Reading a nanobody interface on a DUF2493 domain-containing protein

A tryptophan on one of the target's helices lies against an aspartate, a phenylalanine and a proline from the binder's third recognition loop, CDR3. That target is a DUF2493 domain-containing protein, or possibly one domain of it, and the binder is a nanobody.

Target sequence: MLGSPYSIAKQYASMSDDTNTGAATVQRLAGRDLNQDGRVVNLVICGNSRFYDYEWLEEQLEQWIKWNAYPDLIIIGGASGVDYLSERWANNHAIPMAIFSEAWNEPRKGLQDTGRPEAAPTLGDKMLEHATHVLAFPGPKSKWTTIMIRRAREKGLNAVEIPTPPEGEA

Starting nanobody: EVQLQASGGGLVQAGGSLRLSCAASRSLFEEYDMGWYRQAPGKQRELVASIDDDGSTVYPDSVKGRFAISRDNAENTVYLQMNSLKPEDTAVYYCNTGDDFPHHFWGQGTQVTVSS

Structure prediction before any mutation:
């Protein structure tokens, strides 16, 4: 009896519960054809921390899937906005996810102003290590998302950039 | 270096009100979004309110008209005024701040329990 690709993916989604770290999750799940569609898609999603239009984001993800493939694993940060919406989207679609974040009180060695532009490349490299694709939704103030896109392209990953619409436009 | 401290939760009867507060460091408050999220047992975390550095706000339909987010730059504090509380508002409430870097911005939460 053959199940649908999405039925198999639902089984693996329950294995990525809230207690797992992003690194532990990619160690278990990355590089596997979890939805059995013949493709391995480990998709990094990042973007505008001030964007909260779920329906717009869902439409972009549906369009991206038409041109690429259904993701086996979603890799996101723990930020607000796009990260928050992507977490909800993955939960709503029973797609396994790996969430990467850093504590506010973990300064990086050699940095005078911890946690912002100078810290982002190291966490970004961890997120990109197992990625096959990147889908980025930058906004006008998105500094880290821009760095992620550039690093993904330097690594030769398939990276797509879709700026979020301005607030107040439908 | 940055501390987010949510407080003001408690037990309240349906129809009642509570005000939550979240103190943030001065270095983040003026440049960043502030937001309130909640999570009830067995449910995913959901946005409750967001306010950006320009004062623009976002609310989901479940709380629009009942909850109000505000910020006090002089006190480096963001507030959530919760009116007309319902049992389904029972959750742990968390505040968050940041830019698009994936910091773990969630401080300790404060429990809100609404009895019928």
């Amino acid at each position: 009896m053959l199940g649908s690709p999405y039925s198999i993916a639902k089984q693996y989604a329950s294995m990525s519960d809230d207690t797992n770290t992003g690194a532990a999750t990619v160690q278990r799940l990355a590089g596997r054809d979890l939805n059995q569609d013949g493709r391995v898609v480990n998709l990094v999603i990042c973007g505008n921390s001030r964007f909260y239009d779920y329906e717009w984001l869902e439409e972009q993800l549906e369009q991206w899937i038409k041109w690429n493939a259904y993701p086996d694993l979603i890799i996101i940060g723990g930020a607000s906005g796009v990260d928050y919406l992507s977490e909800r989207w993955a939960n709503n679609h029973a797609i396994p996810m790996a969430i990467f974040s850093e504590a506010w009180n973990e300064p990086r060695k050699g940095l005078q102003d911890t946690g912002r532009p100078e810290a982002a490349p190291t966490l970004g490299d961890k997120m990109l290590e197992h990625a096959t694709h990147v889908l980025a939704f930058p906004g006008p103030k998105s500094k880290w998302t821009t760095i992620m896109i550039r690093r993904a392209r330097e690594k030769g990953l398939n990276a797509v950039e879709i700026p979020t619409p301005p607030e107040g436009e439908a | 270096e940055v501390q987010l401290q949510a407080s003001g939760g408690g037990l309240v009867q349906a129809g009642g009100s509570l005000r939550l507060s979240c103190a943030a460091s001065r270095s983040l408050f003026e440049e960043y979004d502030m937001g309130w999220y909640r999570q009830a047992p067995g449910k995913q975390r959901e946005l409750v309110a967001s306010i950006d550095d320009d004062g623009s706000t976002v609310y989901p339909d479940s709380v629009k008209g009942r909850f109000a987010i505000s910020r006090d730059n002089a006190e480096n504090t963001v507030y959530l005024q919760m009116n007309s509380l319902k049992p389904e508002d029972t959750a742990v409430y968390y505040c968050n701040t940041g830019d698009d870097f994936p910091h773990h911005f969630w401080g300790q939460g404060t429990q809100v329990t609404v009895s019928s």

Residues are numbered sequentially along each chain, not by an antibody scheme. The tryptophan is target Trp144. Elsewhere, the binder's CDR1 and CDR2 meet target Arg50 and Tyr52, while its framework rests on the target helix bearing Tyr84 and Arg88. All structures and binding effects here are model predictions, and experiments might show otherwise.

Each step makes substitutions in the current lead, the best binder so far, beginning with the starting nanobody.

1. In CDR1, the Glu31 backbone hydrogen-bonds to target Arg50, and Asp33 forms a salt bridge with the same arginine. In CDR3, Phe105 lies against target Trp104. Do E31W, D33E and F105L together leave binding intact? No, they are predicted to impair it severely. No reliable bound arrangement emerges, so the contacts cannot tell us which substitution is responsible. We keep the starting design.

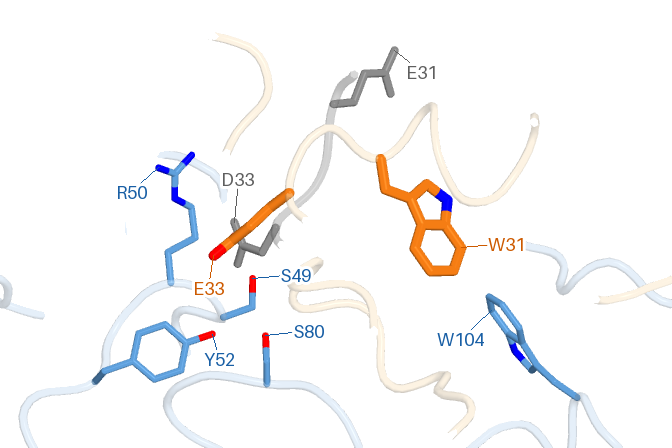
D33E and E31W near target Arg50, Tyr52 and Trp104, with old side chains in gray, new ones in orange and target residues in blue. These views use one predicted model apiece and draw its polar contacts as dashes; some don't hold up in repeat predictions, and the text doesn't count them.

2. Binder Asp33 pairs with target Arg50, while in CDR3 His103 leans on target Trp104 and the His104 backbone hydrogen-bonds to it. Can you tell me whether binding gets worse or better with D33E, H103R and H104R? Far better, the prediction says. The nanobody shifts: its Glu33 still touches target Arg50 and hydrogen-bonds to Ser80, its Arg103 forms a salt bridge with target Asp113, and its Arg104 lies along target Ala79 and Ser80, hydrogen-bonding to the serine. Longer side chains plausibly reach new polar partners, though we cannot credit any one alone. All three go into the current lead.

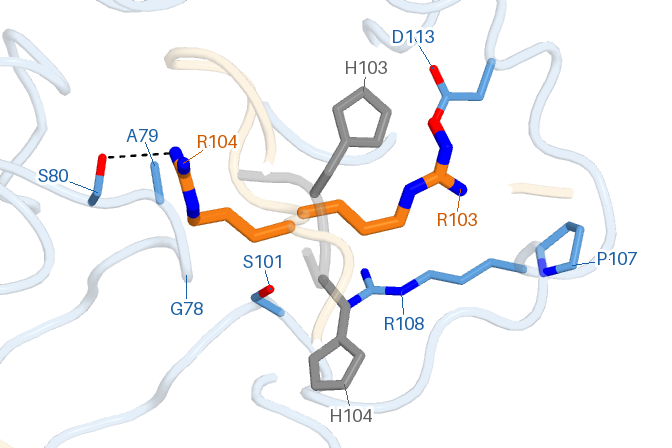
H103R and H104R with target Ala79, Ser80 and Asp113.

3. Ser50, in the binder's CDR2, rests against target Tyr52. Suppose S50G were present: would this become a poorer binder? Yes, a much poorer one is predicted. Glycine makes no lasting contact with the target, although binder Phe101 and Pro102 pick up contacts with target Glu102. Removing the side chain may cost packing against the tyrosine and loosen the backbone. Serine stays.

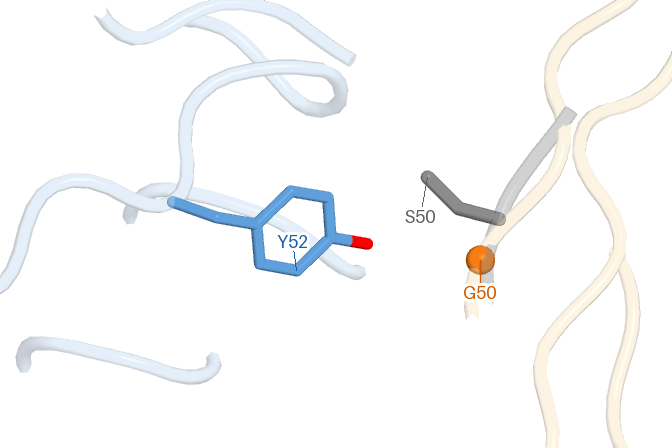
S50G beside target Tyr52.

4. Pro102 in CDR3 nestles among target Gly77, Leu123 and Trp144. Does P102D leave binding intact? No, computed binding falls sharply, and the variant cannot be placed with confidence. A likely reason is that aspartate must shed water to sit in this largely nonpolar spot, while the loop also loses the stiffness of the proline ring. We keep proline.

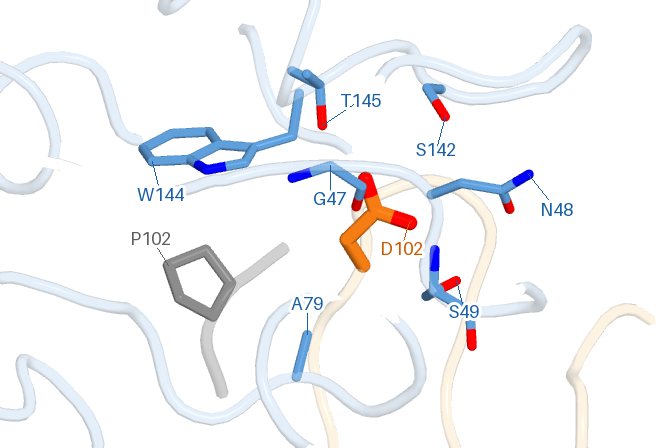
P102D, laid onto the earlier design's pose, near target Ser49, Ala79 and Trp144.

5. Binder Ser50 touches target Tyr52, and binder Pro102 sits by target Leu123 and Trp144. Asp100 in CDR3 hydrogen-bonds to the target backbone at Lys143, Trp144 and Thr145, and to the threonine's side chain. Is binding worse or better with S50E, D100P and P102I? Much worse, by prediction, with no dependable complex to inspect. Proline cannot reproduce the aspartate's side-chain hydrogen bonds, but either of the other substitutions could also do harm. None is kept.

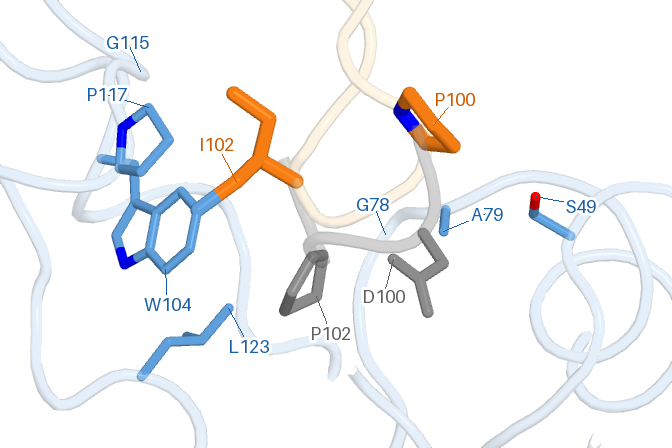
P102I and D100P among target Gly78, Ala79, Trp104 and Leu123.

6. Binder Glu33 meets target Arg50 and Ser80, Asp53 in CDR2 forms salt bridges with target Arg50 and Lys141, and binder Asp100 holds the backbone around target Trp144. With E33W, D53Q and D100F, would we have a poorer binder? Yes, far poorer in the model, which finds no convincing way to dock it. Losing these acidic groups together may spoil the match to a basic surface, and the added bulk may also interfere. The current lead stands.

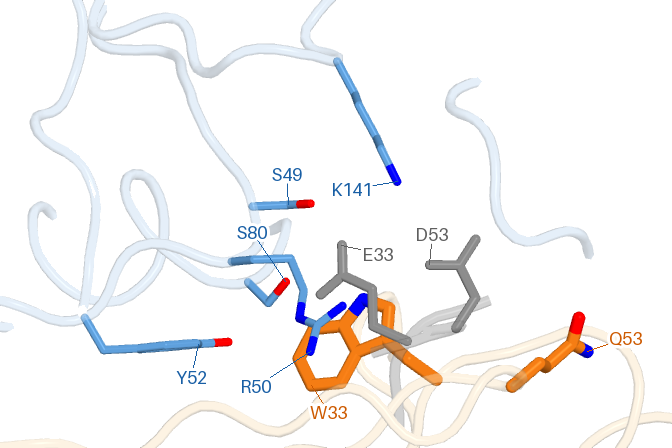
E33W and D53Q near target Arg50, Ser80 and Lys141.

7. Val58 in CDR2 presses against target Tyr52. Does V58H leave binding intact? No, it is predicted to impair it. Histidine keeps the tyrosine contact and adds a hydrogen bond to target Glu167, and the binder gains contacts with target Glu102 and Trp104. However, binder Arg104 loses its hydrogen bond to target Ser80. Perhaps the new bonds do not repay that loss and the cost of taking a polar ring out of water. Valine stays.

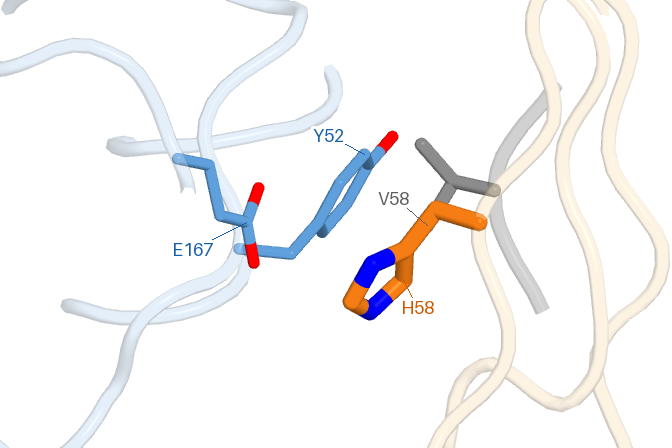
V58H with target Tyr52 and Glu167.

8. Asp52, also in the binder's CDR2, lies against target Arg50. Can you tell me which way binding goes with D52E? It is expected to get far worse, and the bound position becomes uncertain. The charge is unchanged, so we may infer that the extra methylene group misplaces the carboxylate or disturbs the loop. We keep aspartate.

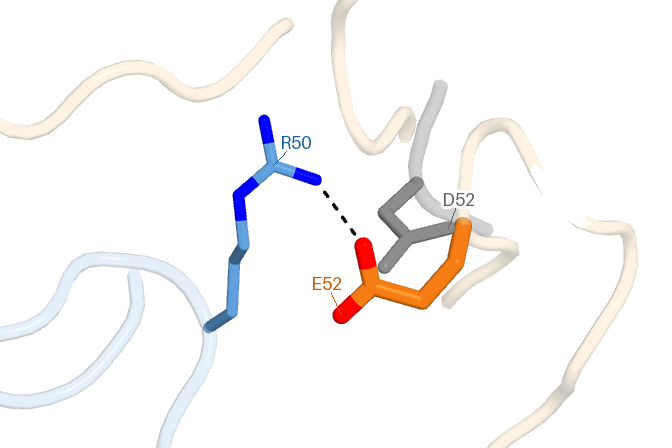
D52E beside target Arg50.

9. In the current lead, Phe105 of CDR3 touches target Asn105. Suppose F105Q were present: would the nanobody bind more poorly? Yes, much more poorly, according to the prediction. No trustworthy complex results. Glutamine could in principle hydrogen-bond to an asparagine, but this position may need nonpolar surface, either against the target or to support its own loop. The substitution is dropped.

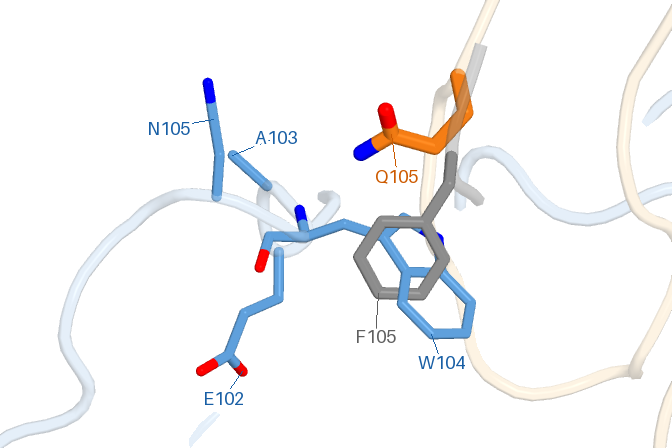
F105Q near target Trp104 and Asn105.

10. Phe101 in CDR3 sits against target Ala120 and Trp144. Does binding survive F101L intact? No, the predicted loss is large, and the model cannot settle on a placement. Leucine is hydrophobic too, which suggests that the size and flat aromatic face of phenylalanine matter beside the tryptophan. Phenylalanine stays.

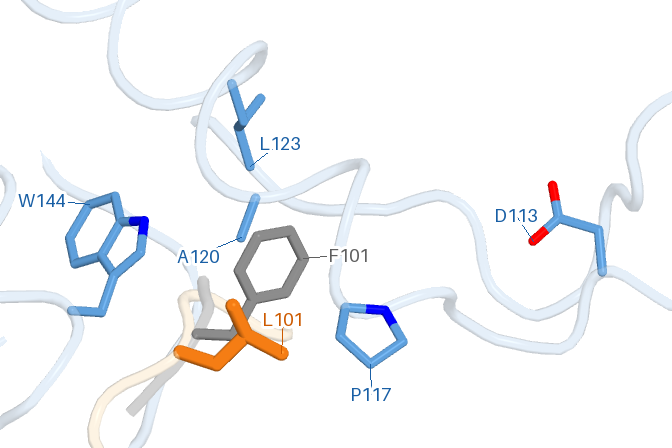
F101L among target Pro117, Ala120, Leu123 and Trp144.

11. Return to binder Phe105 and its contact with target Asn105. Does binding get worse or better with F105H? Far worse, as computed, and the docking is too uncertain to read. Histidine retains an aromatic ring but is smaller and more polar, so a ring alone seems insufficient. The current lead is unchanged.

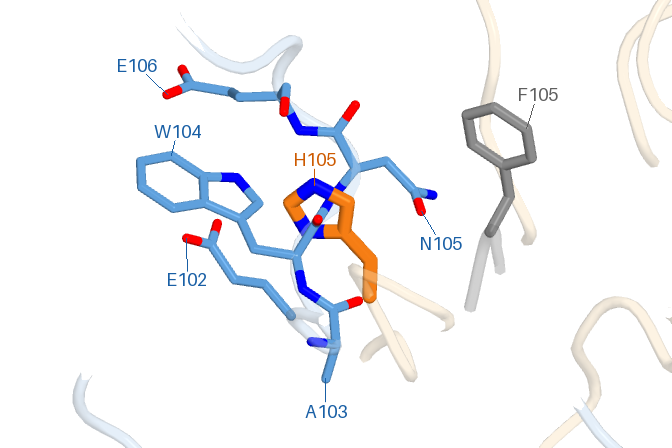
F105H, laid onto the earlier design's pose, near target Trp104, Asn105 and Glu106.

12. Within CDR3, Asp99 only grazes target Ser49, Ala79 and Gly115, Arg103 pairs with target Asp113, and Phe105 meets target Asn105. Would D99S, R103G and F105Y make a poorer binder? Yes, a far poorer one is expected, with no well-defined complex. Glycine cannot form the salt bridge and may slacken the loop, but its effect cannot be separated from those of the serine and tyrosine. All three are set aside.

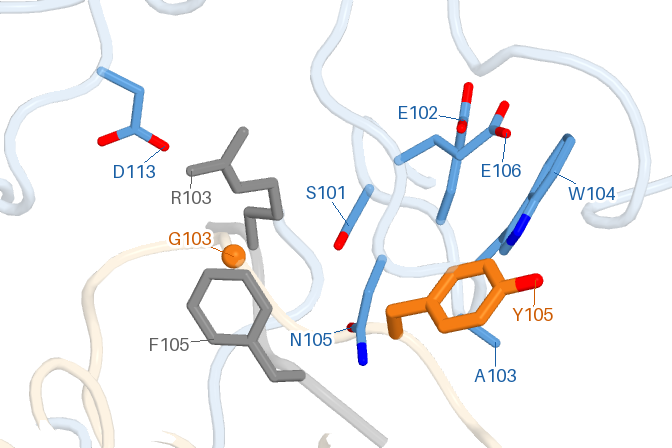
F105Y and R103G, laid onto the earlier design's pose, near target Trp104, Asn105 and Asp113.

13. Tyr32 in CDR1 brushes target Gly115, Asp54 in CDR2 has no regular partner on the target, and binder Arg104 lies along target Ala79 and hydrogen-bonds to Ser80. Do Y32N, D54Q and R104N leave binding intact? No, modelled binding suffers badly, and no reliable placement remains. Asparagine may be too short to stand in for arginine, though the other residues could matter by shaping their loops. We carry none forward.

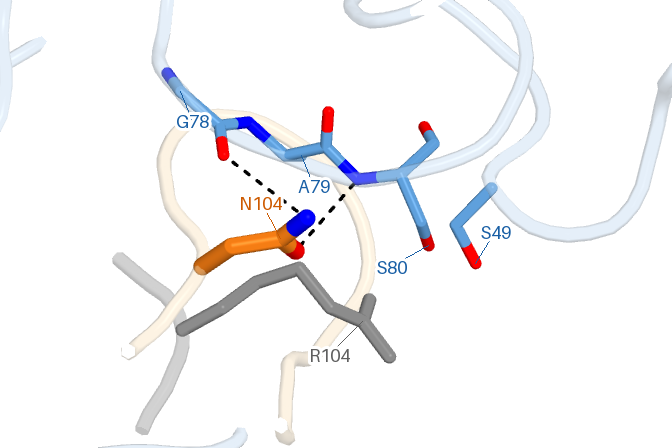
R104N near target Ser49, Gly78, Ala79 and Ser80.

14. Glu33 in CDR1 rests on target Arg50 and hydrogen-bonds to target Ser80. Can you tell me whether E33Y makes binding worse or better? Most likely neither, since the prediction is about the same. Tyrosine touches both residues and hydrogen-bonds to the serine's backbone. Binder Tyr37 gains a hydrogen bond to target Ser80, while binder Arg104 loses its own and gains contact with target Gly78. These exchanges seem to balance, suggesting that position 33 need not be negatively charged. The current lead keeps glutamate.

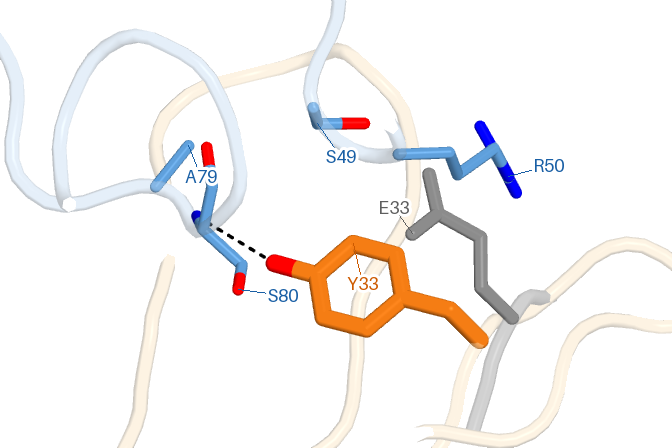
E33Y with target Arg50, Ala79 and Ser80.

15. Binder Phe105 still lies against target Asn105. Suppose F105V were present: would this become a poorer binder? No, a better one is predicted. The nanobody shifts, and its Val105 settles against target Trp104. Binder Asp100 gains a hydrogen bond to target Ser49, although binder Arg104 now sits near the like charge of target Arg50. A compact, branched, nonpolar side chain may allow a fit that glutamine and histidine do not. The earlier leucine and tyrosine came with other substitutions, so they offer no clean comparison. F105V joins the current lead.

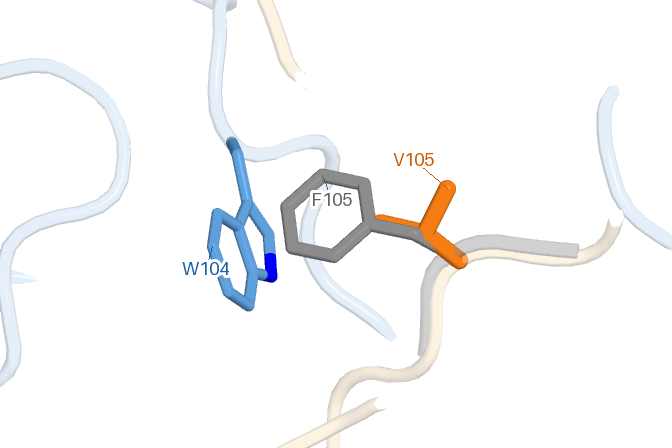
F105V beside target Trp104, with the earlier binder laid onto the variant's pose.

16. In this arrangement, Tyr32 of CDR1 also lies against target Trp104. Does Y32Q leave binding intact? No, it is predicted to weaken it greatly. The binder moves again, and the glutamine only skims target Arg50. Binder Asp53 gains a salt bridge to that arginine, and the like-charge contact disappears, but the hydrogen bonds from binder Glu33 to target Ser80 and from binder Asp100 to target Ser49 are lost. The tyrosine ring probably helps hold the whole binder in position, and we keep it.

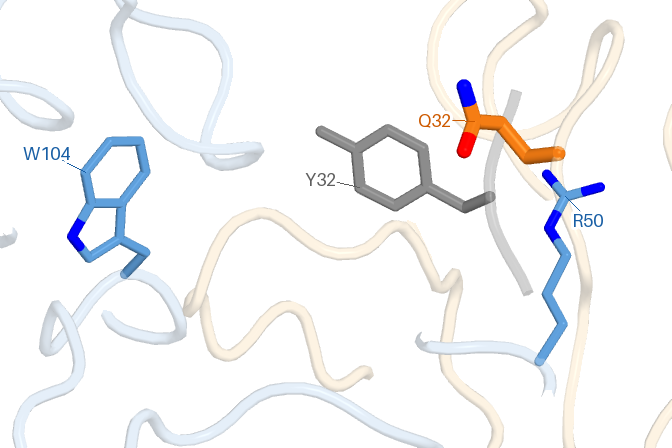
Y32Q with target Arg50 and Trp104.

17. Binder Asp53 pairs with target Lys141, binder Phe101 touches target Ala120 and Trp144, and binder Arg104 meets target Ala79 and Ser80, close to Arg50. Is binding worse or better with D53N, F101M and R104L? Much worse, the model indicates, without a credible bound structure. Any relief of charge repulsion may be outweighed by giving up a salt bridge, an aromatic ring and a hydrogen bond, in shares we cannot assign. The current lead stands.

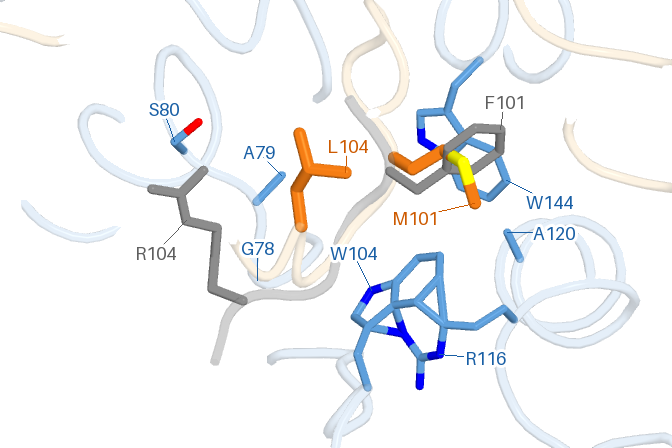
F101M and R104L near target Ala79, Ser80, Ala120 and Trp144.

18. Binder Val58 touches target Tyr52, binder Pro102 fits among target Gly77, Gly78, Leu123 and Trp144, and binder Arg103 now lies on target Trp104 and hydrogen-bonds to the backbone of target Gly115. Suppose V58D, P102N and R103I were present: would binding be poorer? Yes, far poorer by prediction, and the complex is too uncertain to interpret. Polar groups at packing positions and the loss of arginine's reach are all plausible causes. None of these substitutions is kept.

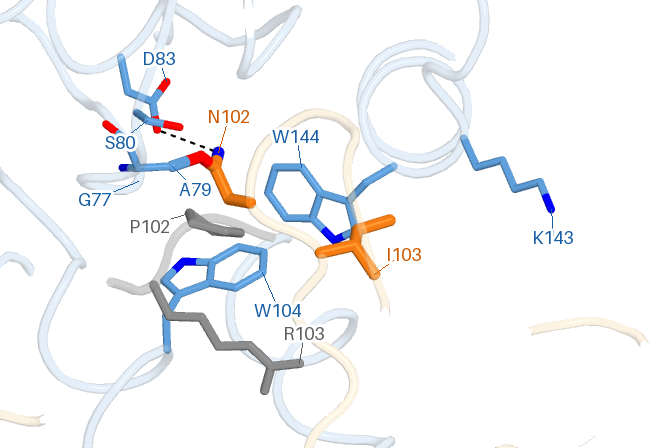
P102N and R103I near target Gly77, Trp104 and Trp144.

The best design overall is the one from step 15. It carries D33E, H103R, H104R and F105V, has a confidently modelled interface, and is predicted to bind far better than the starting nanobody.

Final sequence: EVQLQASGGGLVQAGGSLRLSCAASRSLFEEYEMGWYRQAPGKQRELVASIDDDGSTVYPDSVKGRFAISRDNAENTVYLQMNSLKPEDTAVYYCNTGDDFPRRVWGQGTQVTVSS

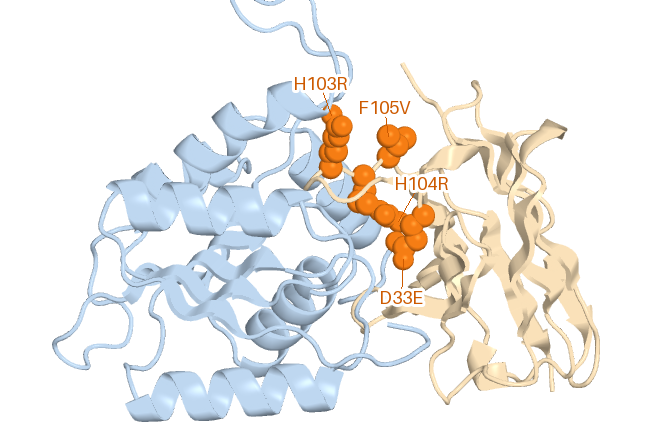
The whole final complex, with the target in pale blue, the binder in pale orange and the side chains that differ from the start as orange spheres.

What, then, does this target want from a binder? Around target Trp144, the predictions favor an aromatic Phe101 and a rigid, nonpolar Pro102 in CDR3. Beside them, binder Asp100 hydrogen-bonds to the target backbone, though no step tests it alone. At target Trp104, they favor the ring of binder Tyr32 and a small hydrophobic Val105. Long, hydrogen-bonding arginines at binder positions 103 and 104 reach target Gly115 and Ser80, and their predicted benefit is shown only together with Glu33.

Facing target Arg50 and Lys141, the favored design offers the short acidic side chains of Asp52 and Asp53, while binder position 33 accepts glutamate or tyrosine about equally. Nonpolar binder Val58 and Leu47 cover target Tyr52, and the framework's Tyr37, Gln44, Arg45 and Leu47 meet the target helix from Tyr84 to Asn92, although the framework contacts go untested.

In the binder, the predictions argue against polar replacements at 58 and 105, a negative charge at 102, losing the ring at 32 or 101, and glycine at 50. They also urge care with mild-looking substitutions such as D52E and F101L, because this site appears to need the shape of a side chain as well as its chemistry.